Target, the TFIIS N-terminal domain of Saccharomyces cerevisiae transcription elongation factor S-II: EVLVHVKNLEKNKSNDAAVLEILHVLDKEFVPTEKLLRETKVGVEVNKFKKSTNVEISKLVKKMISSWKDAINKN

Starting antibody Fv, numbered sequentially along each chain: VH: QVQLVQSGAEVKKPGASVKVSCKAFGYTSTSYIIHWVRQAPGQGLEWVGWIIFSNGVARYAQKFQGRVTMTRDTSISTAYMELSRLRSDDTAVYYCARDSLAPIGIWDSWGQGTMVTVSS VL: DIQMTQSPSSVSASVGDRVTIACQASQYISDNLNWYQQRPGKAPQLLIYKASSLYSGVPSRFSGSGSGTDFTLTINSLQPEDFATYYCQQVNSDPRTFGGGTKLEIK

Co-folded model of the target and the binder:
């Protein structure tokens, strides 16, 4: 399921509304582990939006990446 | 075969709240978004917000921020929209519409609408 | 917010006519545009998504075109059931916004 969202993120990268919807799904439903981050491209694909001109997207991505790094460091 | 069925018409006084329900039939997944749209008599369509059905995350148009709350109950496949501090210009038909996540942005199923009348 | 301007606001036409409805976005939206038909007292029904893709079950006399900011809905041979109000909607950014509508009336 996470791979479906990663694929949809890439397919819809120029559609801010779609990107934001997918990011809210990932933010709440993806549980970060080192294994999942290595096996999927979710971290890489989400990080591509870190500097989005849409402030709501860039802010959410920065929060998500920080949270995922914290979760991995505590394990 | 997907159907959205909304609750019945409501008559409210200014200052009251209204809660409209939208029940989904024929869905086997919770991976969708419910949008809420309203239409004042004789007017066009206005987006109110959306809720991700699987996780309850909601986003509202700024015009409604602070007065609208969207929730859902996955056990009965039902989404809700509550609008508070009603005023006469909130009189409208309120629609729910499904937006599937694959592909996103295709609103292919709409509820029948719920008339909310706000009058003194 | 992205404003959607539809023209004309109404049009009178006869069965068999070809009708063209225009929709203009205030900002670039790529092809992220839907068209809906709304009959009196009914919910909108999807006709076209992604500017030009015909939704399942919609007659082929309906077609959509355009990209960027300028879009067109065309009905090539009007039928009696086509007399309704038509809306465009951008689905590129929130808030998702609709055009003001075009009422298609029998002449």
């Amino acid at each position: 399921e996470v791979l479906v969202h990663v694929k949809n993120l890439e397919k819809n990268k120029s559609n801010d509304a779609a990107v934001l919807e997918i990011l809210h799904v990932l933010d709440k439903e993806f549980v970060p582990t080192e294994k999942l981050l290595r096996e999927t491209k979710v971290g890489v694909e989400v990080n591509k939006f870190k500097k989005s001109t849409n402030v709501e997207i860039s802010k959410l991505v920065k929060k998500m990446i920080s949270s995922w790094k914290d979760a991995i460091n505590k394990n | 075969q997907v159907q959205l069925v909304q609750s019945g018409a409501e008559v409210k006084k200014p200052g009251a709240s209204v809660k409209v329900s939208c029940k989904a039939f024929g869905y086997t997944s919770t991976s969708y978004i419910i949008h809420w749209v309203r239409q004042a008599p004789g007017q066009g369509l206005e987006w109110v917000g959306w809720i991700i059905f699987s996780n309850g995350v909601a986003r509202y148009a700024q015009k409604f921020q602070g007065r609208v709350t969207m929730t859902r109950d996955t056990s009965i496949s039902t989404a809700y929209m509550e609008l508070s501090r009603l005023r006469s210009d909130d009189t409208a038909v309120y629609y729910c519409a499904r937006d599937s996540l694959a592909p996103i942005g295709i609103w292919d199923s709409w509820g029948q609408g719920t008339m909310v009348t706000v009058s003194s | 917010d992205i404003q959607m301007t539809q023209s004309p606001s109404s049009v009178s036409a006869s069965v068999g006519d070809r009708v063209t409805i225009a929709c203009q976005a205030s900002q670039y939206i790529s092809d992220n545009l839907n068209w809906y038909q709304q009959r009196p007292g009914k919910a909108p029904q999807l006709l076209i998504y992604k500017a030009s893709s015909l939704y399942s079950g919609v007659p082929s006399r309906f077609s959509g075109s355009g990209s960027g900011t300028d879009f067109t809905l065309t009905i090539n041979s009007l039928q009696p059931e086509d007399f309704a109000t038509y809306y465009c909607q951008q689905v590129n950014s929130d808030p998702r916004t609709f055009g003001g509508g075009t009422k298609l009336e029998i002449k």

Every structure and outcome here is a model's prediction, and none comes from an experiment.

## Variant 1

Q: Heavy-chain Arg59 rests against target Leu20 and forms a salt bridge with target Glu56. What does Arg59Asp do to binding?

A: It is predicted to impair binding severely, so the starting design remains the current lead. No reliable bound arrangement emerges. Reversing the charge probably turns attraction to Glu56 into repulsion.

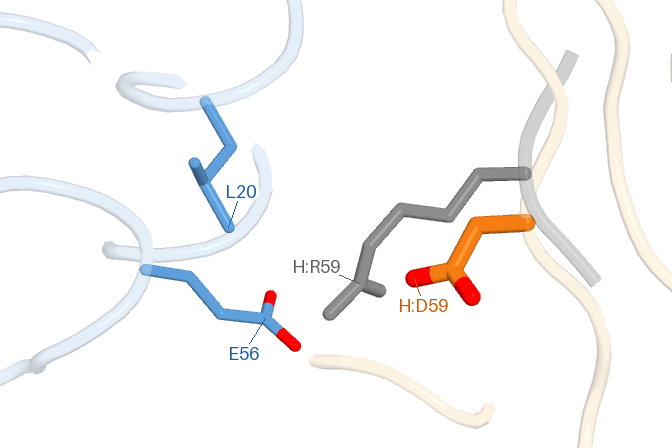
Heavy-chain Arg59Asp beside target Leu20 and Glu56, with the old side chain gray, the new one orange and target residues blue. Throughout, dashed lines are the polar contacts of just the one model drawn; some don't hold up in repeat predictions, and the text doesn't count them.

## Variant 2

Q: Heavy-chain Val57 lies against target His24 and Lys28. Light-chain Asn92 makes backbone-to-backbone hydrogen bonds with target Asp16 and Ala17, and light-chain Ser93 grazes Ala17. Does heavy-chain Val57His with light-chain Asn92Tyr and Ser93Arg weaken or strengthen binding?

A: It weakens predicted binding, and the replacements are dropped. His57 hydrogen-bonds to target His24, Tyr92 leans on target Asn15 and Asp16, and Arg93 pairs with Asp16. However, the backbone bond to Asp16 disappears, as does the bond from heavy-chain Asn55 to target Glu29. These losses may outweigh the gains.

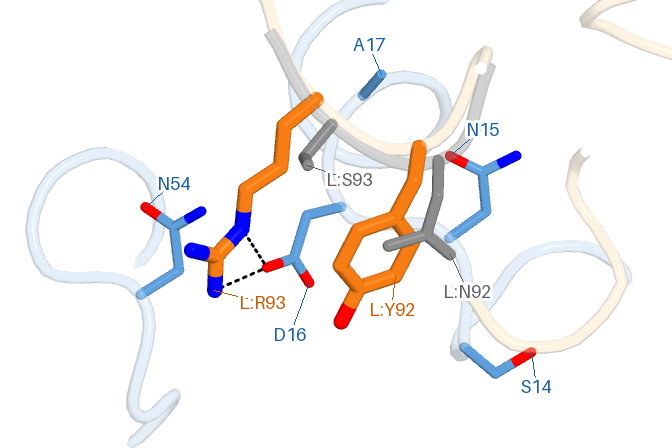
Light-chain Asn92Tyr and Ser93Arg near target Ser14, Asn15, Asp16 and Ala17.

## Variant 3

Q: Heavy-chain Ile104 contacts target Ala18 and Ile22, while light-chain Asn92 holds the target backbone at Asp16 and Ala17. Might Ile104Met with Asn92Gln bind more poorly?

A: No; predicted binding is similar, and the current lead stays. Met104 trades target Ile22 for Glu21, and Gln92 bonds to the backbone of target Ser14. Other hydrogen bonds form with target Glu21 and His24, while one to target Asn8 breaks. The changes may cancel out.

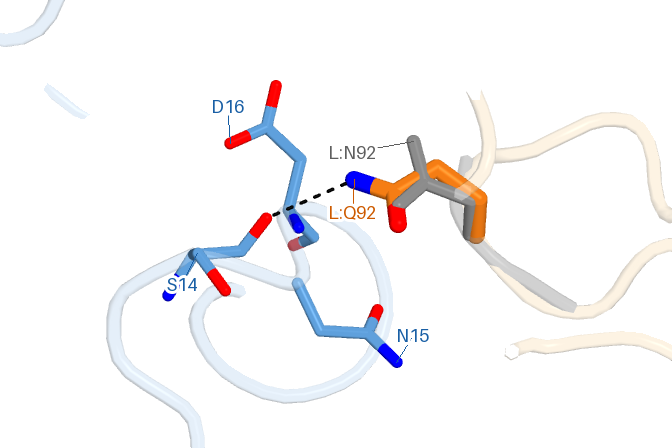
Light-chain Asn92Gln near target Ser14, Asn15 and Asp16.

## Variant 4

Q: Light-chain Asn92 bonds to target Asp16 and Ala17 through its backbone. What does Asn92Gln do alone?

A: It enhances predicted binding, making this variant the current lead. Gln92 keeps both bonds and adds one to the backbone of target Ser14, probably because an extra methylene extends the amide's reach. This suggests that heavy-chain Ile104Met offsets the benefit in variant 3.

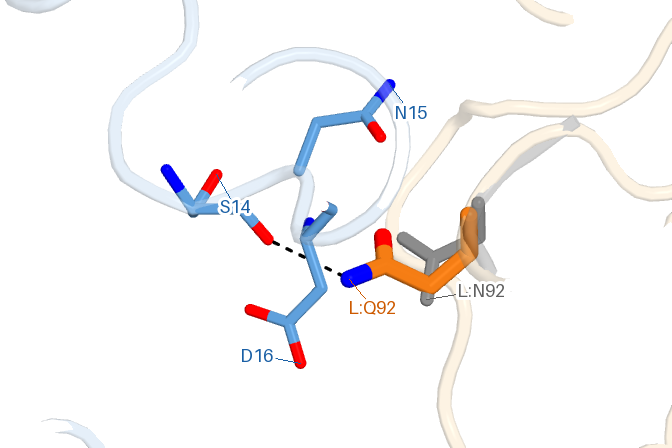
Light-chain Asn92Gln with target Ser14, Asn15 and Asp16.

## Variant 5

Q: Heavy-chain Val57 touches target His24 and Lys28, and the backbone of light-chain Val91 bonds to target Asn15. Do Val57Tyr and Val91Ile weaken or strengthen binding?

A: They are predicted to weaken it, and neither is kept. Both larger residues retain the same partners, so the contacts neither explain the decline nor show which replacement causes it.

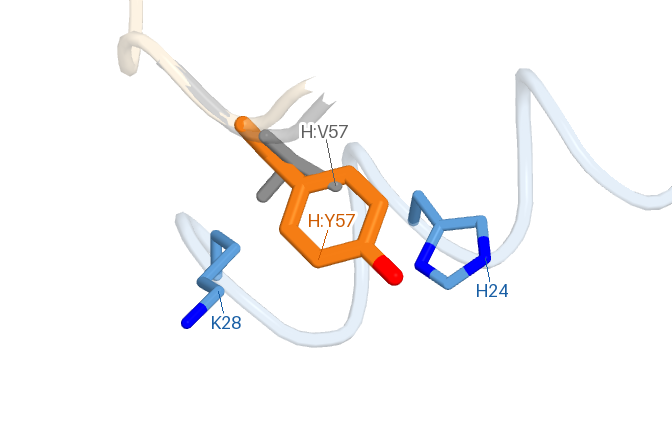
Heavy-chain Val57Tyr beside target His24 and Lys28.

## Variant 6

Q: Heavy-chain Val57 sits against target His24 and Lys28, and heavy-chain Arg59 pairs with target Glu56. Might Val57Lys with Arg59His bind more poorly?

A: Yes, much poorer binding is expected, and the current lead stands. The modelled complex is too uncertain to read. Histidine, shorter and mostly neutral, probably loses the salt bridge, while the new lysine may repel target Lys28.

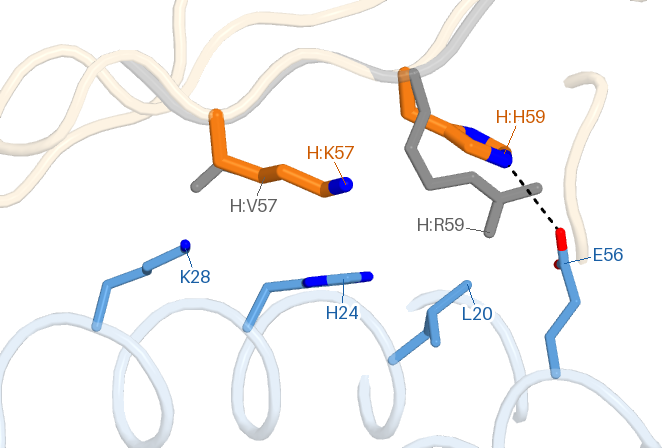
Heavy-chain Val57Lys and Arg59His with target Leu20, His24, Lys28 and Glu56.

## Variant 7

Q: In the heavy chain, His35 only brushes target Glu21, Val57 contacts target His24 and Lys28, and Arg59 pairs with target Glu56. What do His35Tyr, Val57Thr and Arg59Leu do together?

A: They impair computed binding and are set aside. Tyr35 hydrogen-bonds to Glu21, but Thr57 loses Lys28 and Leu59 merely skims target Leu20. The missing salt bridge is a plausible cause, since every variant lacking Arg59 fares worse.

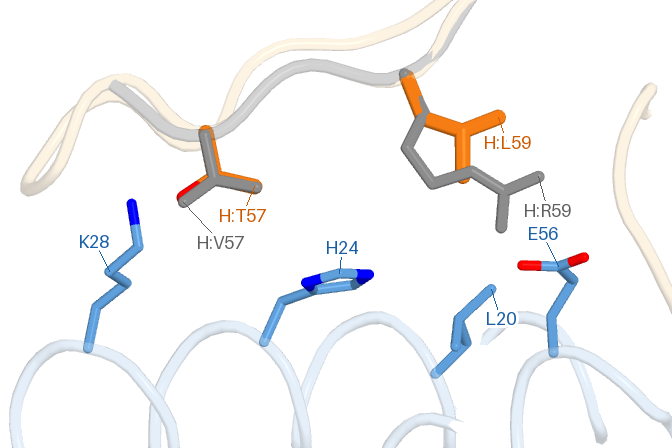
Heavy-chain Val57Thr and Arg59Leu with target Leu20, His24, Lys28 and Glu56.

## Variant 8

Q: Heavy-chain Leu101 bonds to target Asn8 through its backbone. Does Leu101Phe weaken or strengthen binding?

A: Neither; predicted binding is about steady, and the current lead keeps leucine. The ring settles against target Glu21 and Val25, but the Asn8 bond is lost. Added packing may just balance that loss.

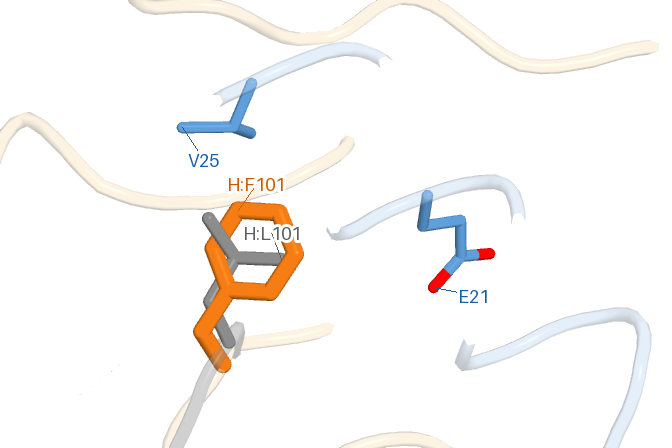
Heavy-chain Leu101Phe beside target Glu21 and Val25.

## Variant 9

Q: Heavy-chain Trp50 lies against target Glu21 and His24. Might Trp50Lys bind more poorly?

A: Yes, poorer binding is expected, so tryptophan stays. Lys50 forms a salt bridge with Glu21, but both it and heavy-chain Ile52 lose touch with His24. A flexible charged side chain, costly to remove from water, seems a poor substitute for the broad ring.

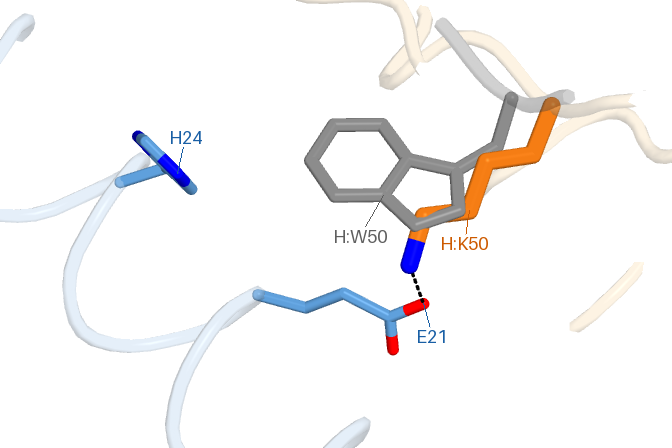
Heavy-chain Trp50Lys beside target Glu21 and His24.

## Variant 10

Q: Light-chain Gln92 bonds to the target backbone at Ser14, Asp16 and Ala17, and light-chain Ser93 grazes Ala17. What do Gln92Asn and Ser93Asn do to binding?

A: They are predicted to impair it and are discarded. Asn92 gives up the Ser14 bond, and Asn93 makes only glancing contact with target Asp16, Ala17 and Asn54. Undoing variant 4 probably accounts for at least part of the decline.

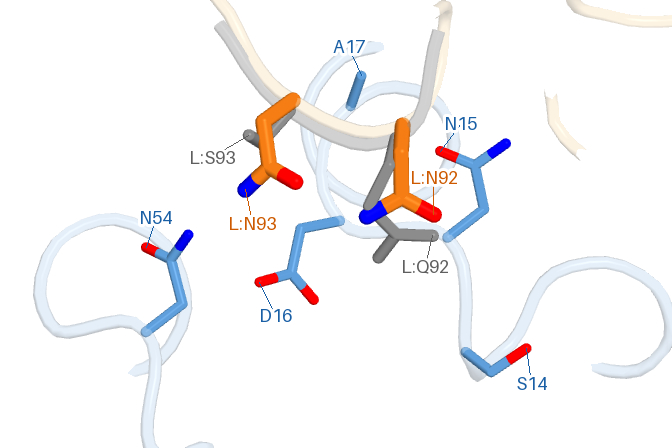
Light-chain Gln92Asn and Ser93Asn near target Ser14 through Ala17 and Asn54.

## Variant 11

Q: Light-chain Asn32 hydrogen-bonds to target Asn15. Does Asn32Leu weaken or strengthen binding?

A: It weakens predicted binding greatly, leaving the current lead in place. The antibody cannot be positioned with confidence. Leucine is similar in size but has no side-chain hydrogen-bonding group, so it probably leaves target Asn15 without an important partner.

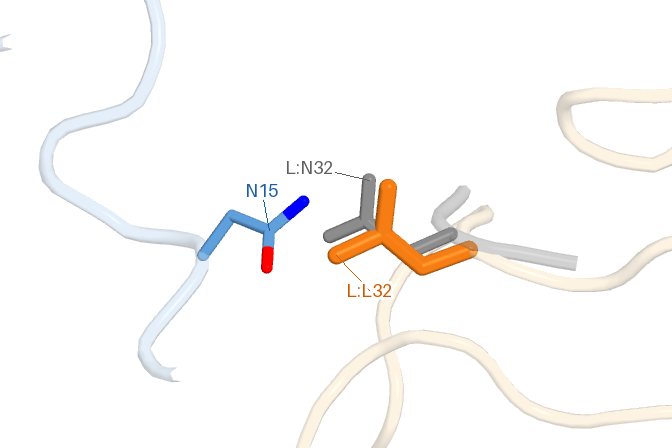
Light-chain Asn32Leu beside target Asn15.

## Variant 12

Q: Heavy-chain Val57 touches target His24 and Lys28, heavy-chain Leu101 bonds to target Asn8, and light-chain Ser30 has no consistent target contact. Might Val57Tyr, Leu101Phe and Ser30Asn together bind more poorly?

A: No; better binding is predicted, and all three enter the current lead. Tyr57 keeps the same partners. Phe101 covers target Glu21, Ile22 and Val25, this time retaining the backbone bond to Asn8, and Asn30 bonds to the backbone of target Ser14. Wider packing and the added bond may both help, but no single replacement can take the credit.

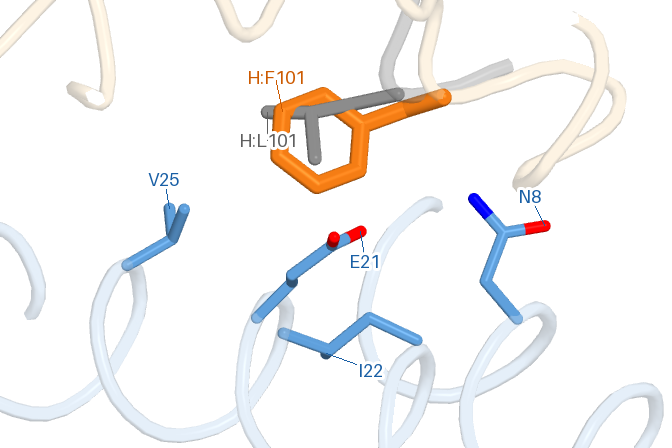
Heavy-chain Leu101Phe with target Asn8, Glu21, Ile22 and Val25.

## Variant 13

Q: Heavy-chain Pro103 makes no lasting contact with the target. What does Pro103Asn do to binding?

A: It enhances predicted binding and joins the current lead. Asn103 has no steady target partner either, so contacts do not explain the gain. Removing proline's backbone restraint may help the loop position heavy-chain Phe101 and Ile104.

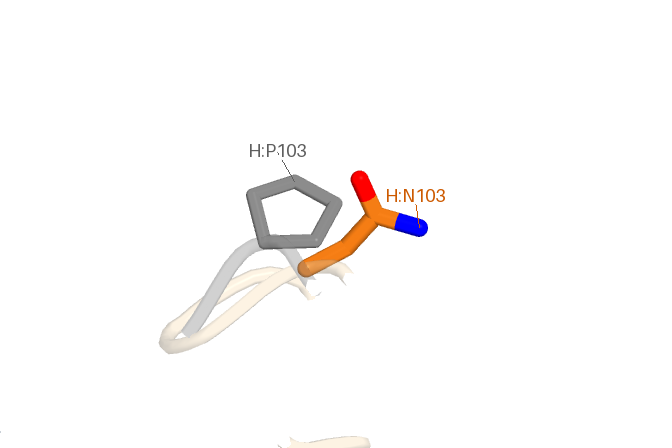
Heavy-chain Pro103Asn, with no target residue near enough to draw.

## Variant 14

Q: Heavy-chain Ile33 rests on target Glu21, and the backbone of light-chain Val91 bonds to target Asn15. Do Ile33Leu and Val91Asn weaken or strengthen binding?

A: They strengthen predicted binding slightly, and both pass into the current lead. Each keeps its predecessor's contact, while light-chain Asp94 comes close to the similarly charged target Glu21. Nothing in these contacts explains the small gain.

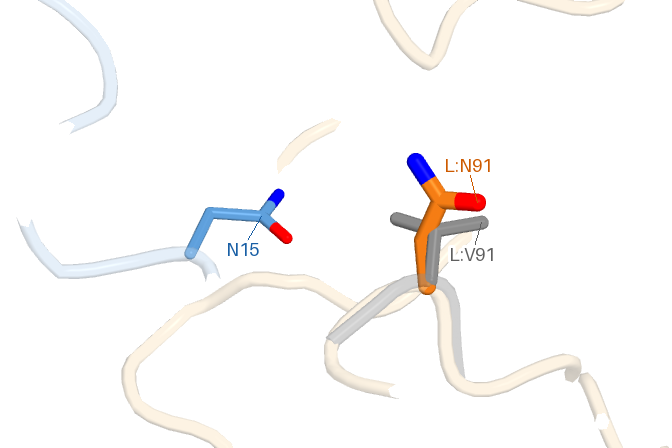
Light-chain Val91Asn beside target Asn15.

## Variant 15

Q: Heavy-chain Phe101 now contacts target His5, Glu21, Ile22 and Val25 and bonds to target Asn8. Light-chain Gln92 bonds to target Ser14, Asp16 and Ala17. Might Phe101Leu with Gln92Asn bind more poorly?

A: Yes, far poorer binding is expected, and the current lead stays. Leu101 retains only Val25 and the Asn8 bond, Asn92 loses Ser14, and heavy-chain Ile104 leaves Asn8. Loosening the hold on the target's helices and loop together probably explains the large drop.

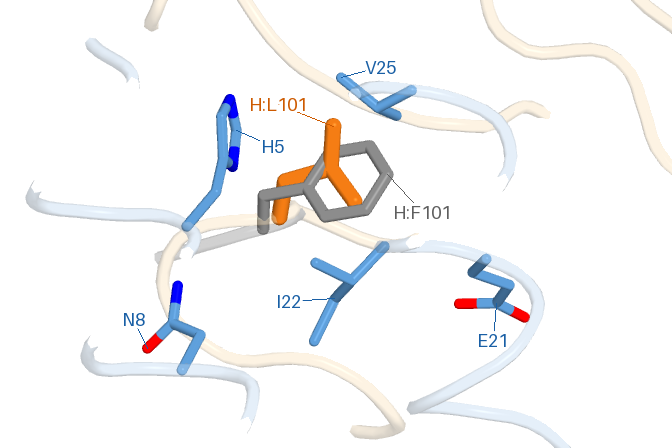
Heavy-chain Phe101Leu with target His5, Asn8, Glu21, Ile22 and Val25.

## Variant 16

Q: Heavy-chain Tyr57 lies against target His24 and Lys28. In the light chain, Asn91 bonds through its backbone to target Asn15, and Ser93 brushes target Ala17. What do Tyr57Glu, Asn91Tyr and Ser93Asn do?

A: They impair modelled binding and are dropped. Glu57 bonds to His24 but sits near target Asp27. Tyr91 keeps the backbone bond, Asn93 remains peripheral, and light-chain Asn32 loses its bond to Asn15. Repulsion from Asp27 and crowding near Asn15 could each contribute.

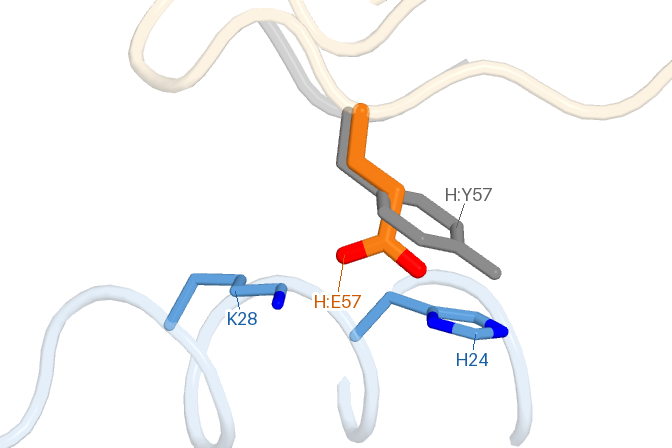
Heavy-chain Tyr57Glu beside target His24 and Lys28.

## Variant 17

Q: Heavy-chain Leu33 touches target Glu21, whereas heavy-chain Ala102 and Ile106 have no regular target partners. Do Leu33Ile, Ala102Pro and Ile106Gln weaken or strengthen binding?

A: They are predicted to weaken it, and none is kept. Ile33 still touches Glu21, the Pro102 backbone bonds to target Lys11, and Gln106 gains no partner. Heavy-chain Ile104 loses target Asn8, and light-chain Arg96 loses target Ala17. An altered loop shape may be disturbing the fit.

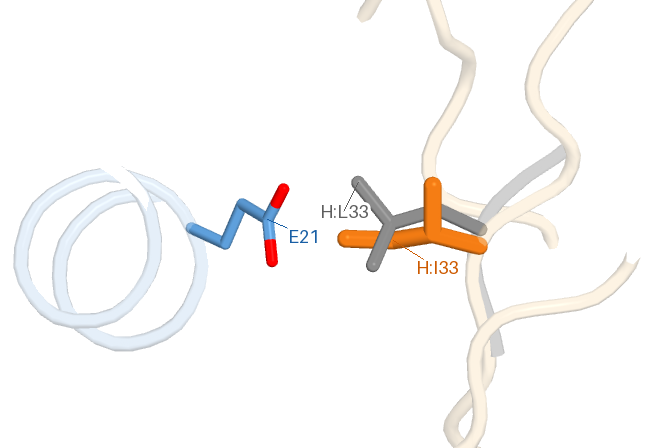
Heavy-chain Leu33Ile beside target Glu21.

## Variant 18

Q: Heavy-chain Tyr57 contacts target His24 and Lys28, heavy-chain Ile104 contacts target Asn8, Ala18 and Ile22, and light-chain Gln92 bonds to target Ser14, Asp16 and Ala17. Might Tyr57Asn, Ile104Asn and Gln92His together bind more poorly?

A: Yes, predicted binding falls sharply, and the current lead holds. His92 preserves the hydrogen bonds, and Asn57 bonds to His24 but leaves Lys28. Asn104 shifts to target Lys11 and Asn12, while heavy-chain Phe101 loses target His5, Asn8 and Ile22. Disrupted hydrophobic packing is a likely cause, though no replacement is isolated.

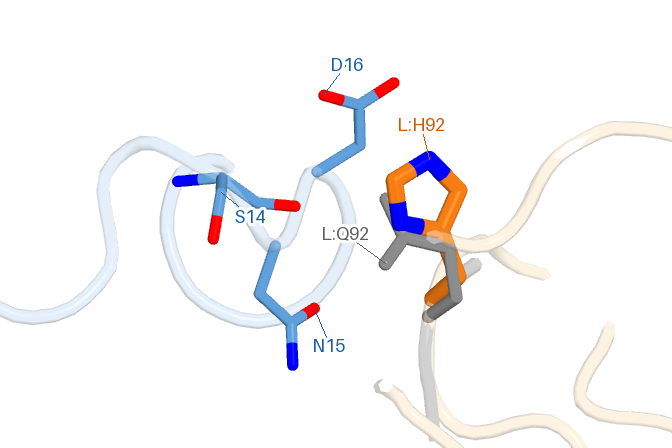
Light-chain Gln92His near target Ser14, Asn15 and Asp16.

## Variant 19

Q: Heavy-chain Phe101 spans target His5, Glu21, Ile22 and Val25 and bonds to target Asn8. Heavy-chain Ala102 lacks a steady partner, and light-chain Asn91 bonds to target Asn15. What do Phe101Leu, Ala102Pro and Asn91Ile do?

A: They impair predicted binding greatly and are discarded. The backbone bonds to Asn8 and Asn15 survive, but the Leu101 side chain rests only on Val25, and Pro102 just grazes target Asn8 and Lys11. As in variant 15, losing the ring plausibly contributes, although other replacements accompany it both times.

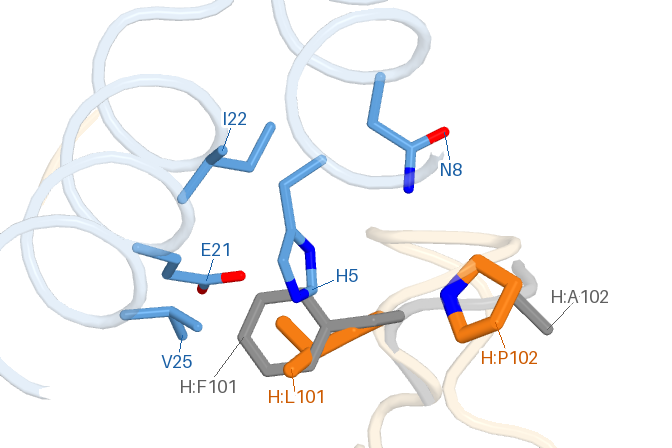
Heavy-chain Phe101Leu and Ala102Pro with target His5, Asn8, Glu21, Ile22 and Val25.

## The final design

Variant 14 is the best overall and is predicted to bind far better than the start, with a confidently modelled interface. It carries heavy-chain Ile33Leu, Val57Tyr, Leu101Phe and Pro103Asn, and light-chain Ser30Asn, Val91Asn and Asn92Gln.

Final sequence: VH: QVQLVQSGAEVKKPGASVKVSCKAFGYTSTSYLIHWVRQAPGQGLEWVGWIIFSNGYARYAQKFQGRVTMTRDTSISTAYMELSRLRSDDTAVYYCARDSFANIGIWDSWGQGTMVTVSS VL: DIQMTQSPSSVSASVGDRVTIACQASQYINDNLNWYQQRPGKAPQLLIYKASSLYSGVPSRFSGSGSGTDFTLTINSLQPEDFATYYCQQNQSDPRTFGGGTKLEIK

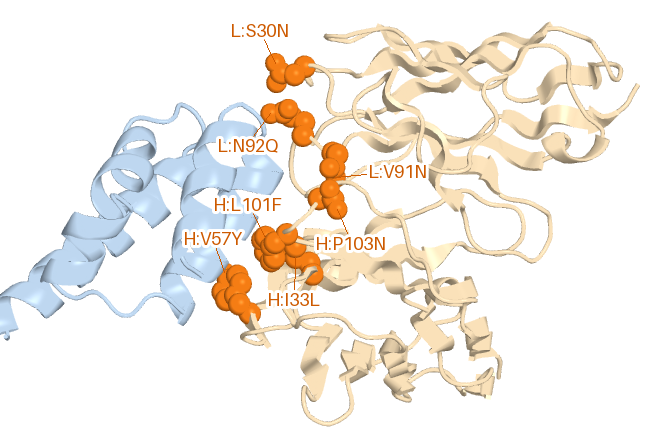
The whole final complex, with the target pale blue, the antibody pale orange and side chains that differ from the start as orange spheres.

## What this target wants

On the target's helices, the predictions favor aromatic and hydrophobic side chains. Heavy-chain Phe101 and Ile104 cover the patch around target Ala18, Ile22 and Val25, heavy-chain Trp50 lies against target Glu21, and heavy-chain Tyr57 meets target His24 and Lys28. Phe101 and Tyr57 show a benefit only in combination with other replacements. Asparagine is favored over proline at heavy-chain 103, despite making no steady contact.

At the target's Ser14 and Asn15, the predictions favor amides, most clearly light-chain Asn32 and Gln92, with less direct support for light-chain Asn30. The target's acidic residues take polar or positive partners: heavy-chain Arg59 for Glu56, light-chain Arg96 for Glu21, and heavy-chain Ser54 and Asn55 for Glu29. Of these four, only Arg59 is tested by replacement.

The predictions argue against removing heavy-chain Arg59, putting lysine at heavy-chain 50 or leucine at light-chain 32, and shortening light-chain Gln92. Combined replacements also caution against giving up the ring at heavy-chain 101 or making heavy-chain 104 polar. They give little reason to accept a new hydrogen bond or salt bridge at the cost of established packing.